# Exploring a nanobody interface with (d)CMP kinase

The target was (d)CMP kinase from Alphaproteobacteria, and the binder was a 119-residue nanobody. All structures and binding effects described here came from computation rather than measurement.

Target sequence: MTNTYSTLLIFGTSHAGKSTLATRIGKDLGWPALSTDKMGRHPGRPWPSVRKQVAEFYSKLSEETIYWFLRVHHENMWPHLKDRISTASQSGSGCVIEGSALRPEFIAEMQLPRTLTVGLYASNAFLRQRMEAESLYSDQDEPTKQLIEKFIRRSLTDNDNIVEAATRYGLPLIDVSDPSFLGVEADRLVEKLRQ

Starting design: QWQLVESGGGLVQAGGSLRLSCTASGFTFSRYVMGWYRQTAGNEREWVAFILKYDRTFYADSVKGRFTISRDNAKNTVYLQMNSLKPEDTAVYYCAAQNLSYDAPETYWGQGTPVTVSS

Predicted complex (target, then binder):
């Protein structure tokens, strides 16, 4: 008999802890864990080093345009992701797929047998603190701080939009603002996926 | 046993204001997404606004700039301040509480409070 679930989709913005959760669950279940971050190119984080063109992107464009570019990037990825998710869902062989390109509004329109979908979200303060720690923000010169700030604001906007869409479509959300919950949530998800 | 009790509806002239309240009991209010929906006769219920546990707010396009959702976790109460009301806002307004759980999803609904905006 087949398990109730053979695919886990984890959506959420940058620094929400998706890859950590996906890796943990994949290890516990013996399922491959795939990241959508490796399936397309996008101007990345402006740390620890930054290409000239990435610096120009963040320094010269408005927050609205920077976020719009991220959304276009996700739209362009979606046909390939849709096919990959559909194949995983139908195969029954077990797979975890995570990434910010898994937009709630795109997933909500799919019919996905044996698939559990969860979103990770956090408070703006939590996400900002993580990104500032990772980038060593307080140690950077002022031009570099401005680049990092643009990336942070883009990620906070993305967090808001993901949460809004997930709520509208009734997709599950896990609050990861307290990192002590992530281990507990991983165990609960493994238990549910083994049913 | 849970309870959601709406109040504050009524009749108001176009351009006027109303403040809806919804008081909750029987569940951990601070852990739920609180929202307002509305329904006109013969139509499906549509979302209006919701507010997350970190006080993040989201609005339907038709009400942005005119309506404000807020919550007071100490009083287990969610509010909808409705300004610049239009006849199109006439509906029964429902309070909702959603936990958005992957394991045991729950949505609780109030009984509704009617709002009539006269032209």
């Amino acid at each position: 008999m087949t398990n109730t679930y053979s695919t886990l989709l984890i959506f959420g913005t940058s620094h929400a802890g998706k890859s950590t959760l996906a890796t943990r669950i994949g290890k516990d279940l013996g399922w491959p864990a795939l990241s959508t971050d490796k399936m397309g190119r996008h101007p990345g984080r402006p740390w620890p080093s930054v290409r000239k063109q990435v610096a120009e992107f963040y320094s010269k464009l408005s927050e609205e345009t920077i976020y719009w570019f991220l959304r276009v990037h996700h739209e362009n990825m979606w046909p390939h992701l849709k096919d990959r998710i559909s194949t995983a869902s139908q195969s029954g062989s077990g797979c975890v797929i995570e990434g910010s390109a898994l937009r709630p509004e795109f997933i909500a329109e799919m019919q996905l047998p044996r698939t559990l979908t969860v979103g990770l979200y956090a408070s703006n303060a939590f996400l900002r603190q993580r990104m500032e720690a990772e980038s060593l923000y307080s140690d950077q010169d002022e031009p570099t701080k401005q680049l990092i700030e643009k990336f942070i604001r883009r990620s906070l906007t993305d967090n808001d939009n993901i949460v809004e869409a997930a709520t509208r479509y009734g997709l599950p959300l896990i609050d990861v603002s307290d990192p002590s919950f992530l281990g507990v949530e991983a165990d609960r998800l493994v238990e549910k996926l083994r049913q | 046993q849970w309870q959601l009790v709406e109040s504050g509806g009524g009749l108001v002239q176009a351009g006027g204001s109303l403040r809806l309240s919804c008081t909750a009991s029987g569940f951990t209010f601070s852990r739920y997404v609180m929202g307002w929906y509305r329904q006109t006769a013969g139509n499906e219920r549509e979302w209006v606004a919701f507010i997350l546990k970190y006080d993040r707010t989201f609005y339907a396009d038709s009400v942005k700039g005119r309506f404000t959702i807020s919550r007071d976790n100490a009083k287990n109460t969610v509010y909808l301040q409705m300004n610049s009301l239009k006849p199109e806002d006439t509906a029964v307004y429902y309070c909702a509480a959603q936990n958005l759980s992957y394991d045991a999803p729950e949505t609780y609904w109030g009984q509704g409070t009617p709002v009539t905006v006269s032209s």

Residues are numbered sequentially along each chain, not by an antibody scheme. The binder's CDR2 lay against the target helix carrying D160, V163, E164 and T167, and reached target Y121 and D175. In CDR3, L100 paired its backbone with target L173, while Y102 rested on a hydrophobic patch of target V118, P172, I174 and L189. Each design was built from, and compared with, the best so far, called the parent sequence.

## Design 1: F50Q, Y54L, Y102E

Together, F50Q, Y54L and Y102E were predicted to bind far more loosely than the parent sequence. No reliable pose emerged. Removing three aromatic rings from the interface, while placing a charge by the hydrophobic patch, plausibly cost too much packing.

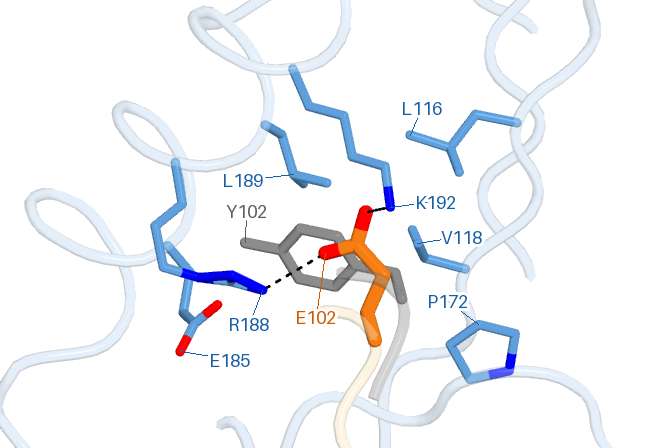
Y102E near target V118, P172 and L189, with the old side chain gray, the new one orange and target residues blue. Dashes in these pictures mark polar contacts in a single prediction; some don't hold up in repeat predictions, and the text doesn't count them.

## Design 2: F50Q, Y54S, R56Q

With F50Q, Y54S and R56Q, the modelled binder underperformed the parent sequence. Q50 kept target T167 but lost E164, S54 gave up the tyrosine's hydrogen bonds to target D175 and S177, and Q56 lost the salt bridge to target D160. These smaller polar residues apparently offered little in return.

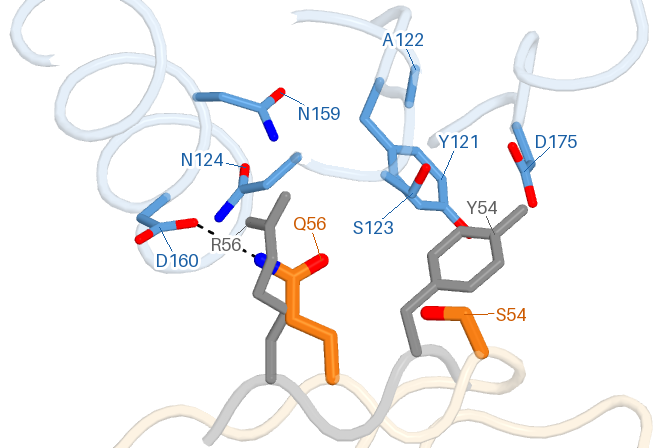
Y54S and R56Q near target Y121, N124, D160 and D175.

## Design 3: S101M

The S101M form was predicted to grip less tightly. Serine had only grazed target P172, and methionine merely brushed target P172 and R188. Meanwhile, binder D103 lost its salt bridge to target K192, a possible indirect cost.

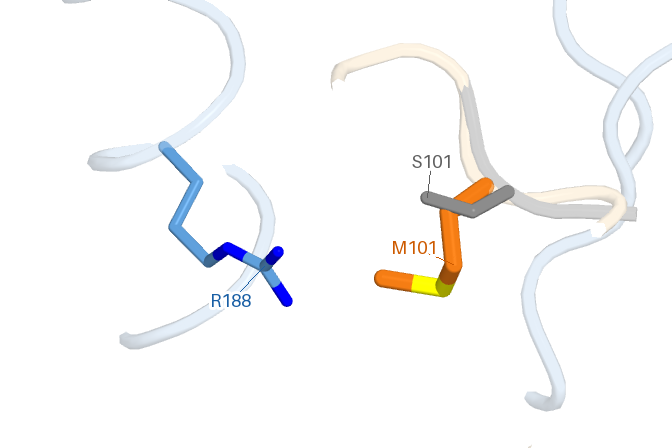
S101M beside target R188.

## Design 4: R56M, F58R

R56M with F58R was about level with the parent sequence in predicted binding. M56 traded polar bonds to target N124 and D160 for packing on Y121 and V163. R58 lost target V163 but hydrogen-bonded to N161. Gains and losses may have cancelled.

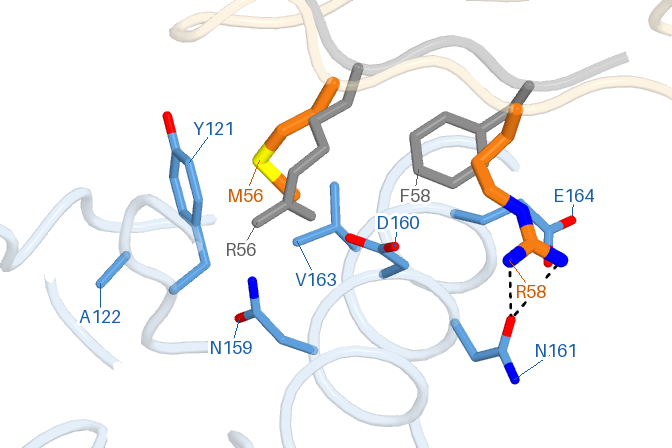
R56M and F58R near target Y121, D160, N161 and V163.

## Design 5: V33N, K53H

Carrying V33N and K53H, the binder was predicted to fall short of the parent sequence. Position 33 still scarcely reached target T167. H53 exchanged a salt bridge with target D175 for a hydrogen bond to target Y121, perhaps a poor trade.

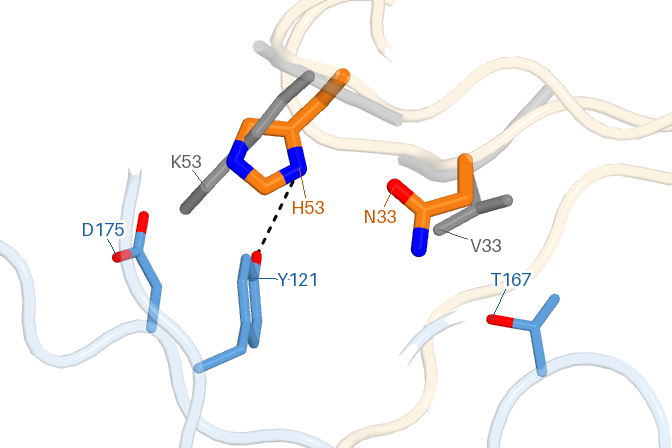
K53H and V33N with target Y121, T167 and D175.

## Design 6: L52F

The L52F form was computed to hold the target more tightly and became the parent sequence. Leucine had contacted only target V163, whereas phenylalanine also reached T167 and L173. The larger ring probably filled spare room between the target's helix and strand. Binder Q98 also gained a hydrogen bond to the backbone of target T167.

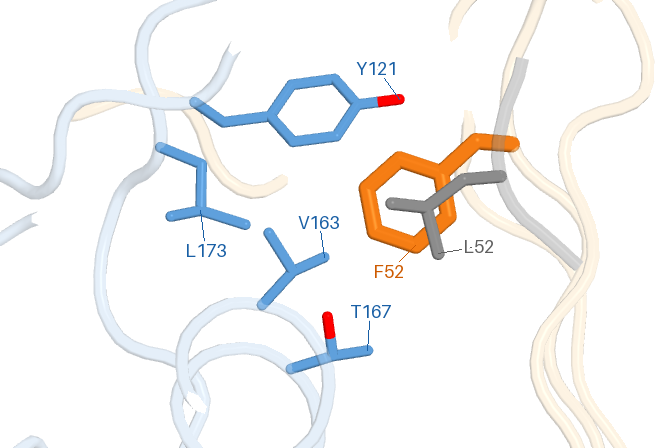
L52F among target Y121, V163, T167 and L173.

## Design 7: K53W, L100N

K53W with L100N gave looser predicted binding than the parent sequence. W53 met target Y121 but gave up the D175 salt bridge. N100 kept the backbone pairing with target L173, yet replaced packing on T167 and G170 with a hydrogen bond to T167. Either exchange could have been responsible.

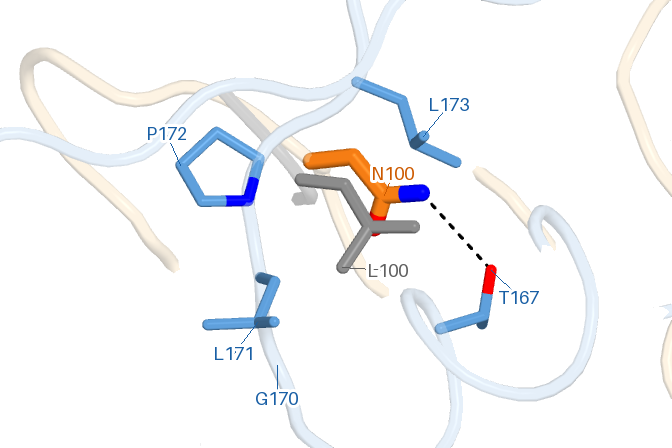
L100N beside target T167, G170 and L173.

## Design 8: Q98K, Y102F, P105Q

With Q98K, Y102F and P105Q, the modelled binder outperformed the parent sequence, and all three were kept. K98 preserved the bond to the backbone of target T167. F102 lost the hydroxyl's bond to target E185 but retained the hydrophobic patch and added R188. Q105 newly reached target P172. Broader packing may have helped, though no mutation could be credited alone.

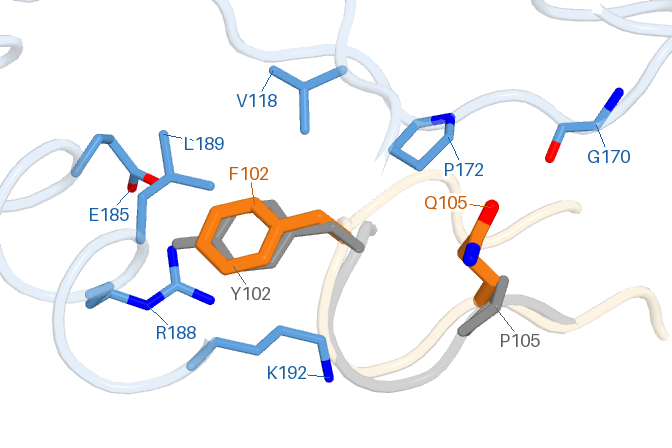
Y102F and P105Q near target P172, E185 and R188.

## Design 9: Y54K, S101D

The Y54K, S101D form was predicted to grip more tightly and was carried forward. By now Y54 had no stable target contact, and K54 made none either. D101 formed a salt bridge with target R188, while binder D103 switched from target R188 to K192. Pairing two acids with two basic residues was a plausible source of the gain.

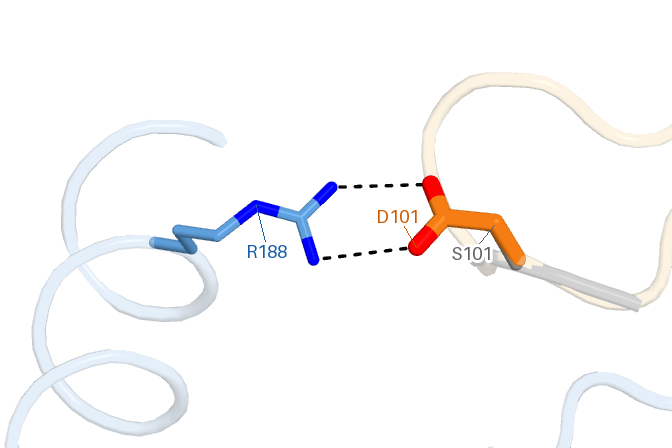
S101D beside target R188.

## Design 10: V33Y, K98T, D103W

V33Y, K98T and D103W together made predicted binding far looser. Y33 reached target V163, and W103 lay against target R188, L189 and K192, but the K192 salt bridge vanished. T98 lost target T167, and binder F52 lost target T167 and L173. The added bulk may have displaced existing contacts.

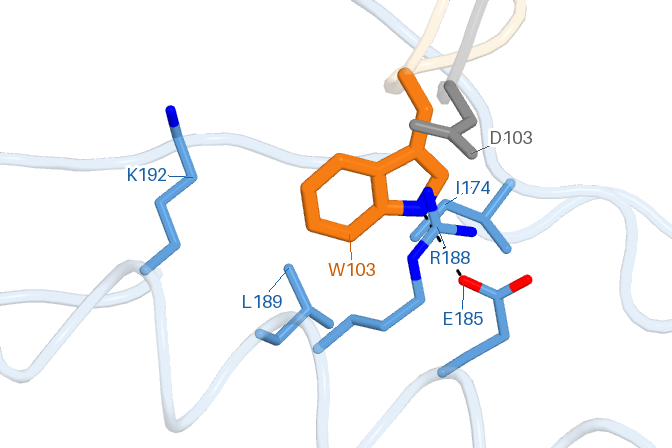
D103W near target E185, R188 and K192, with the old binder overlaid on the new pose.

## Design 11: R56M, D103L

With R56M and D103L, the modelled binder fell far behind the parent sequence. M56 lost the salt bridge to target D160, and L103 touched target R188 and K192 without complementing their charge. Since R56M had been tolerated in design 4, the lost aspartate was the likelier cause.

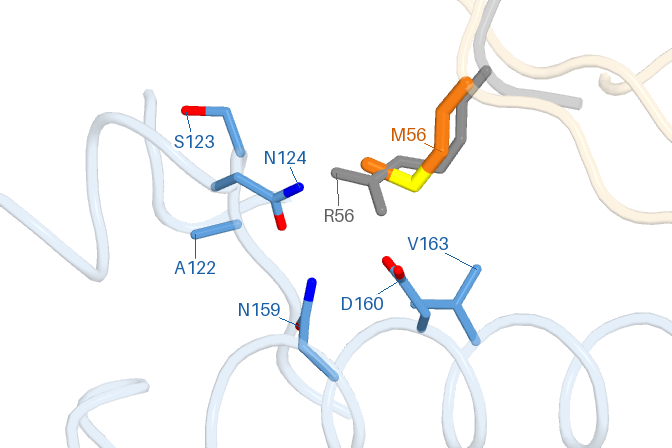
R56M near target A122, N124 and D160.

## Design 12: K53P, R56M, F58L, K98H

The form combining K53P, R56M, F58L and K98H had a tighter predicted grip and became the parent sequence. Position 53 made no lasting contact before or after. M56 exchanged polar bonds for packing on target Y121, L58 kept the phenylalanine's partners, and H98 leaned on target T167 instead of hydrogen-bonding to it. Binder V33, Y37 and F50 gained contacts along the same helix, suggesting a better overall fit.

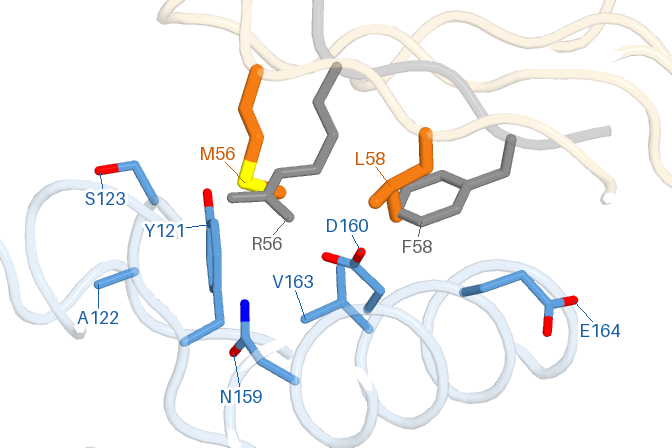
R56M and F58L near target Y121, D160, V163 and E164.

## Design 13: M56F, L58I, F102W

M56F, L58I and F102W together loosened predicted binding. F56 added target S123, I58 kept the same partners, and W102 added target L116 and a hydrogen bond to E185. These local gains did not explain the decline, although losses elsewhere, including binder D103's bridge to target R188, might have contributed.

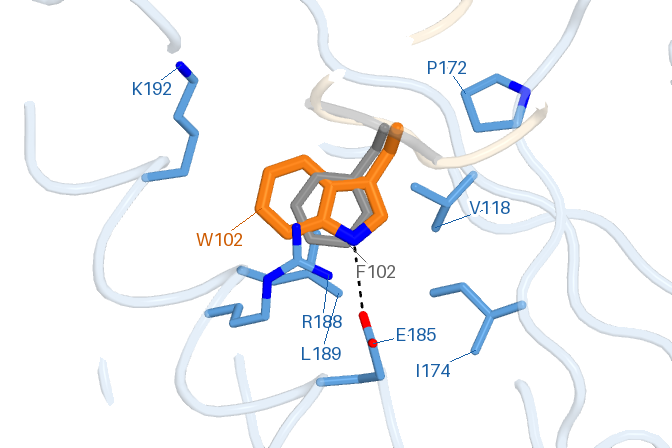
F102W among target V118, I174, E185 and L189.

## Design 14: F52P, M56L, L58F, D103G

Bearing F52P, M56L, L58F and D103G, the binder was computed to underperform by a wide margin. Positions 56 and 58 kept their partners. However, P52 lost the ring's packing on target Y121, V163 and L173, and G103 lost the bridges to target R188 and K192. Those losses probably dominated.

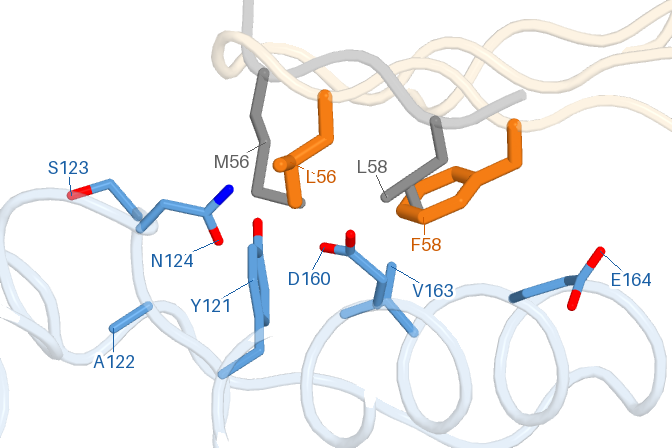
L58F and M56L near target Y121, D160, V163 and E164.

## Design 15: F50K, F102V

The F50K, F102V form had a weaker predicted grip. K50 gained a salt bridge to target E164, but binder positions 37, 47 and 50 all lost target R168. The smaller V102 no longer reached target V118, P172 or R188. New charge pairing apparently could not repay the lost packing.

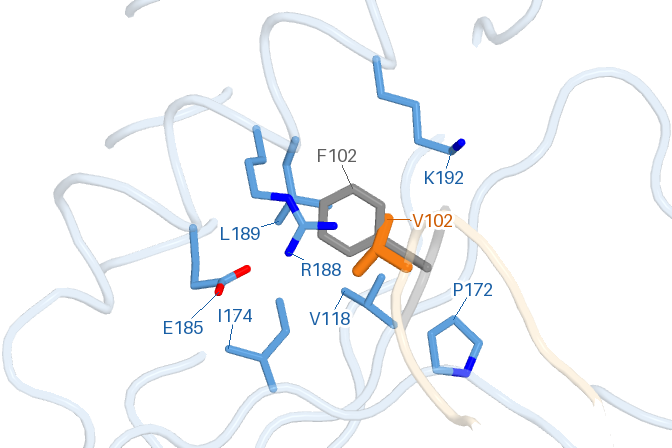
F102V among target V118, P172, I174 and L189.

## Design 16: F102P

F102P was essentially indistinguishable from the parent sequence in predicted binding and was not adopted. Proline kept target V118, P172 and I174 while losing R188, L189 and K192. An unfavorable approach between binder D101 and target E185 also disappeared, possibly offsetting that loss.

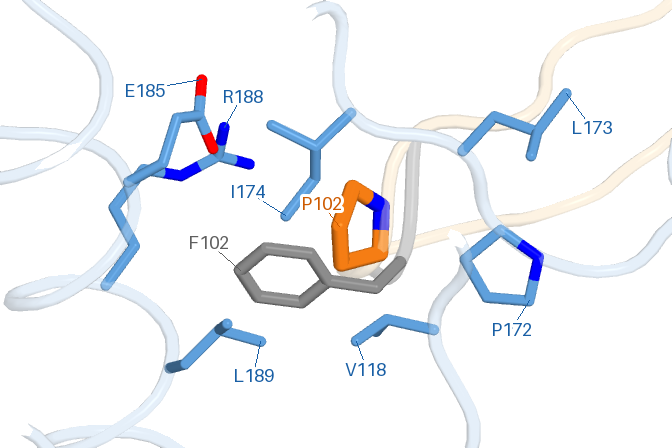
F102P near target V118, P172 and I174.

## What the target wants from a binder

Design 12 was the best overall, with far better predicted binding than the start. It carried L52F, K53P, Y54K, R56M, F58L, Q98H, S101D, Y102F and P105Q.

Final design: QWQLVESGGGLVQAGGSLRLSCTASGFTFSRYVMGWYRQTAGNEREWVAFIFPKDMTLYADSVKGRFTISRDNAKNTVYLQMNSLKPEDTAVYYCAAHNLDFDAQETYWGQGTPVTVSS

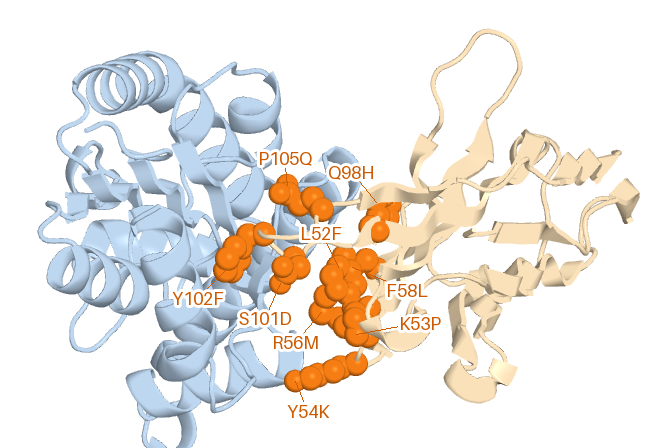
The final complex, with the target pale blue, the binder pale orange and side chains differing from the start as orange spheres.

In CDR2, the predictions favored hydrophobic packing, with F50 and L58 along the target helix, M56 on target Y121, and F52 spanning target Y121, V163 and L173. L52F was the only improvement shown in isolation. In the final model, binder K54 also paired with target D175.

In CDR3, they favored L100 against the target strand at L173, a nonpolar ring at 102 covering target V118, P172 and I174, and aspartates at 101 and 103 facing the target's basic R188 and K192.

The predictions argued against polar replacements for binder F50 and especially against removing D103, which always accompanied a large decline, although both were tried only alongside other mutations. Extra bulk deserved caution too, since designs with new tryptophans gained contacts yet fared worse.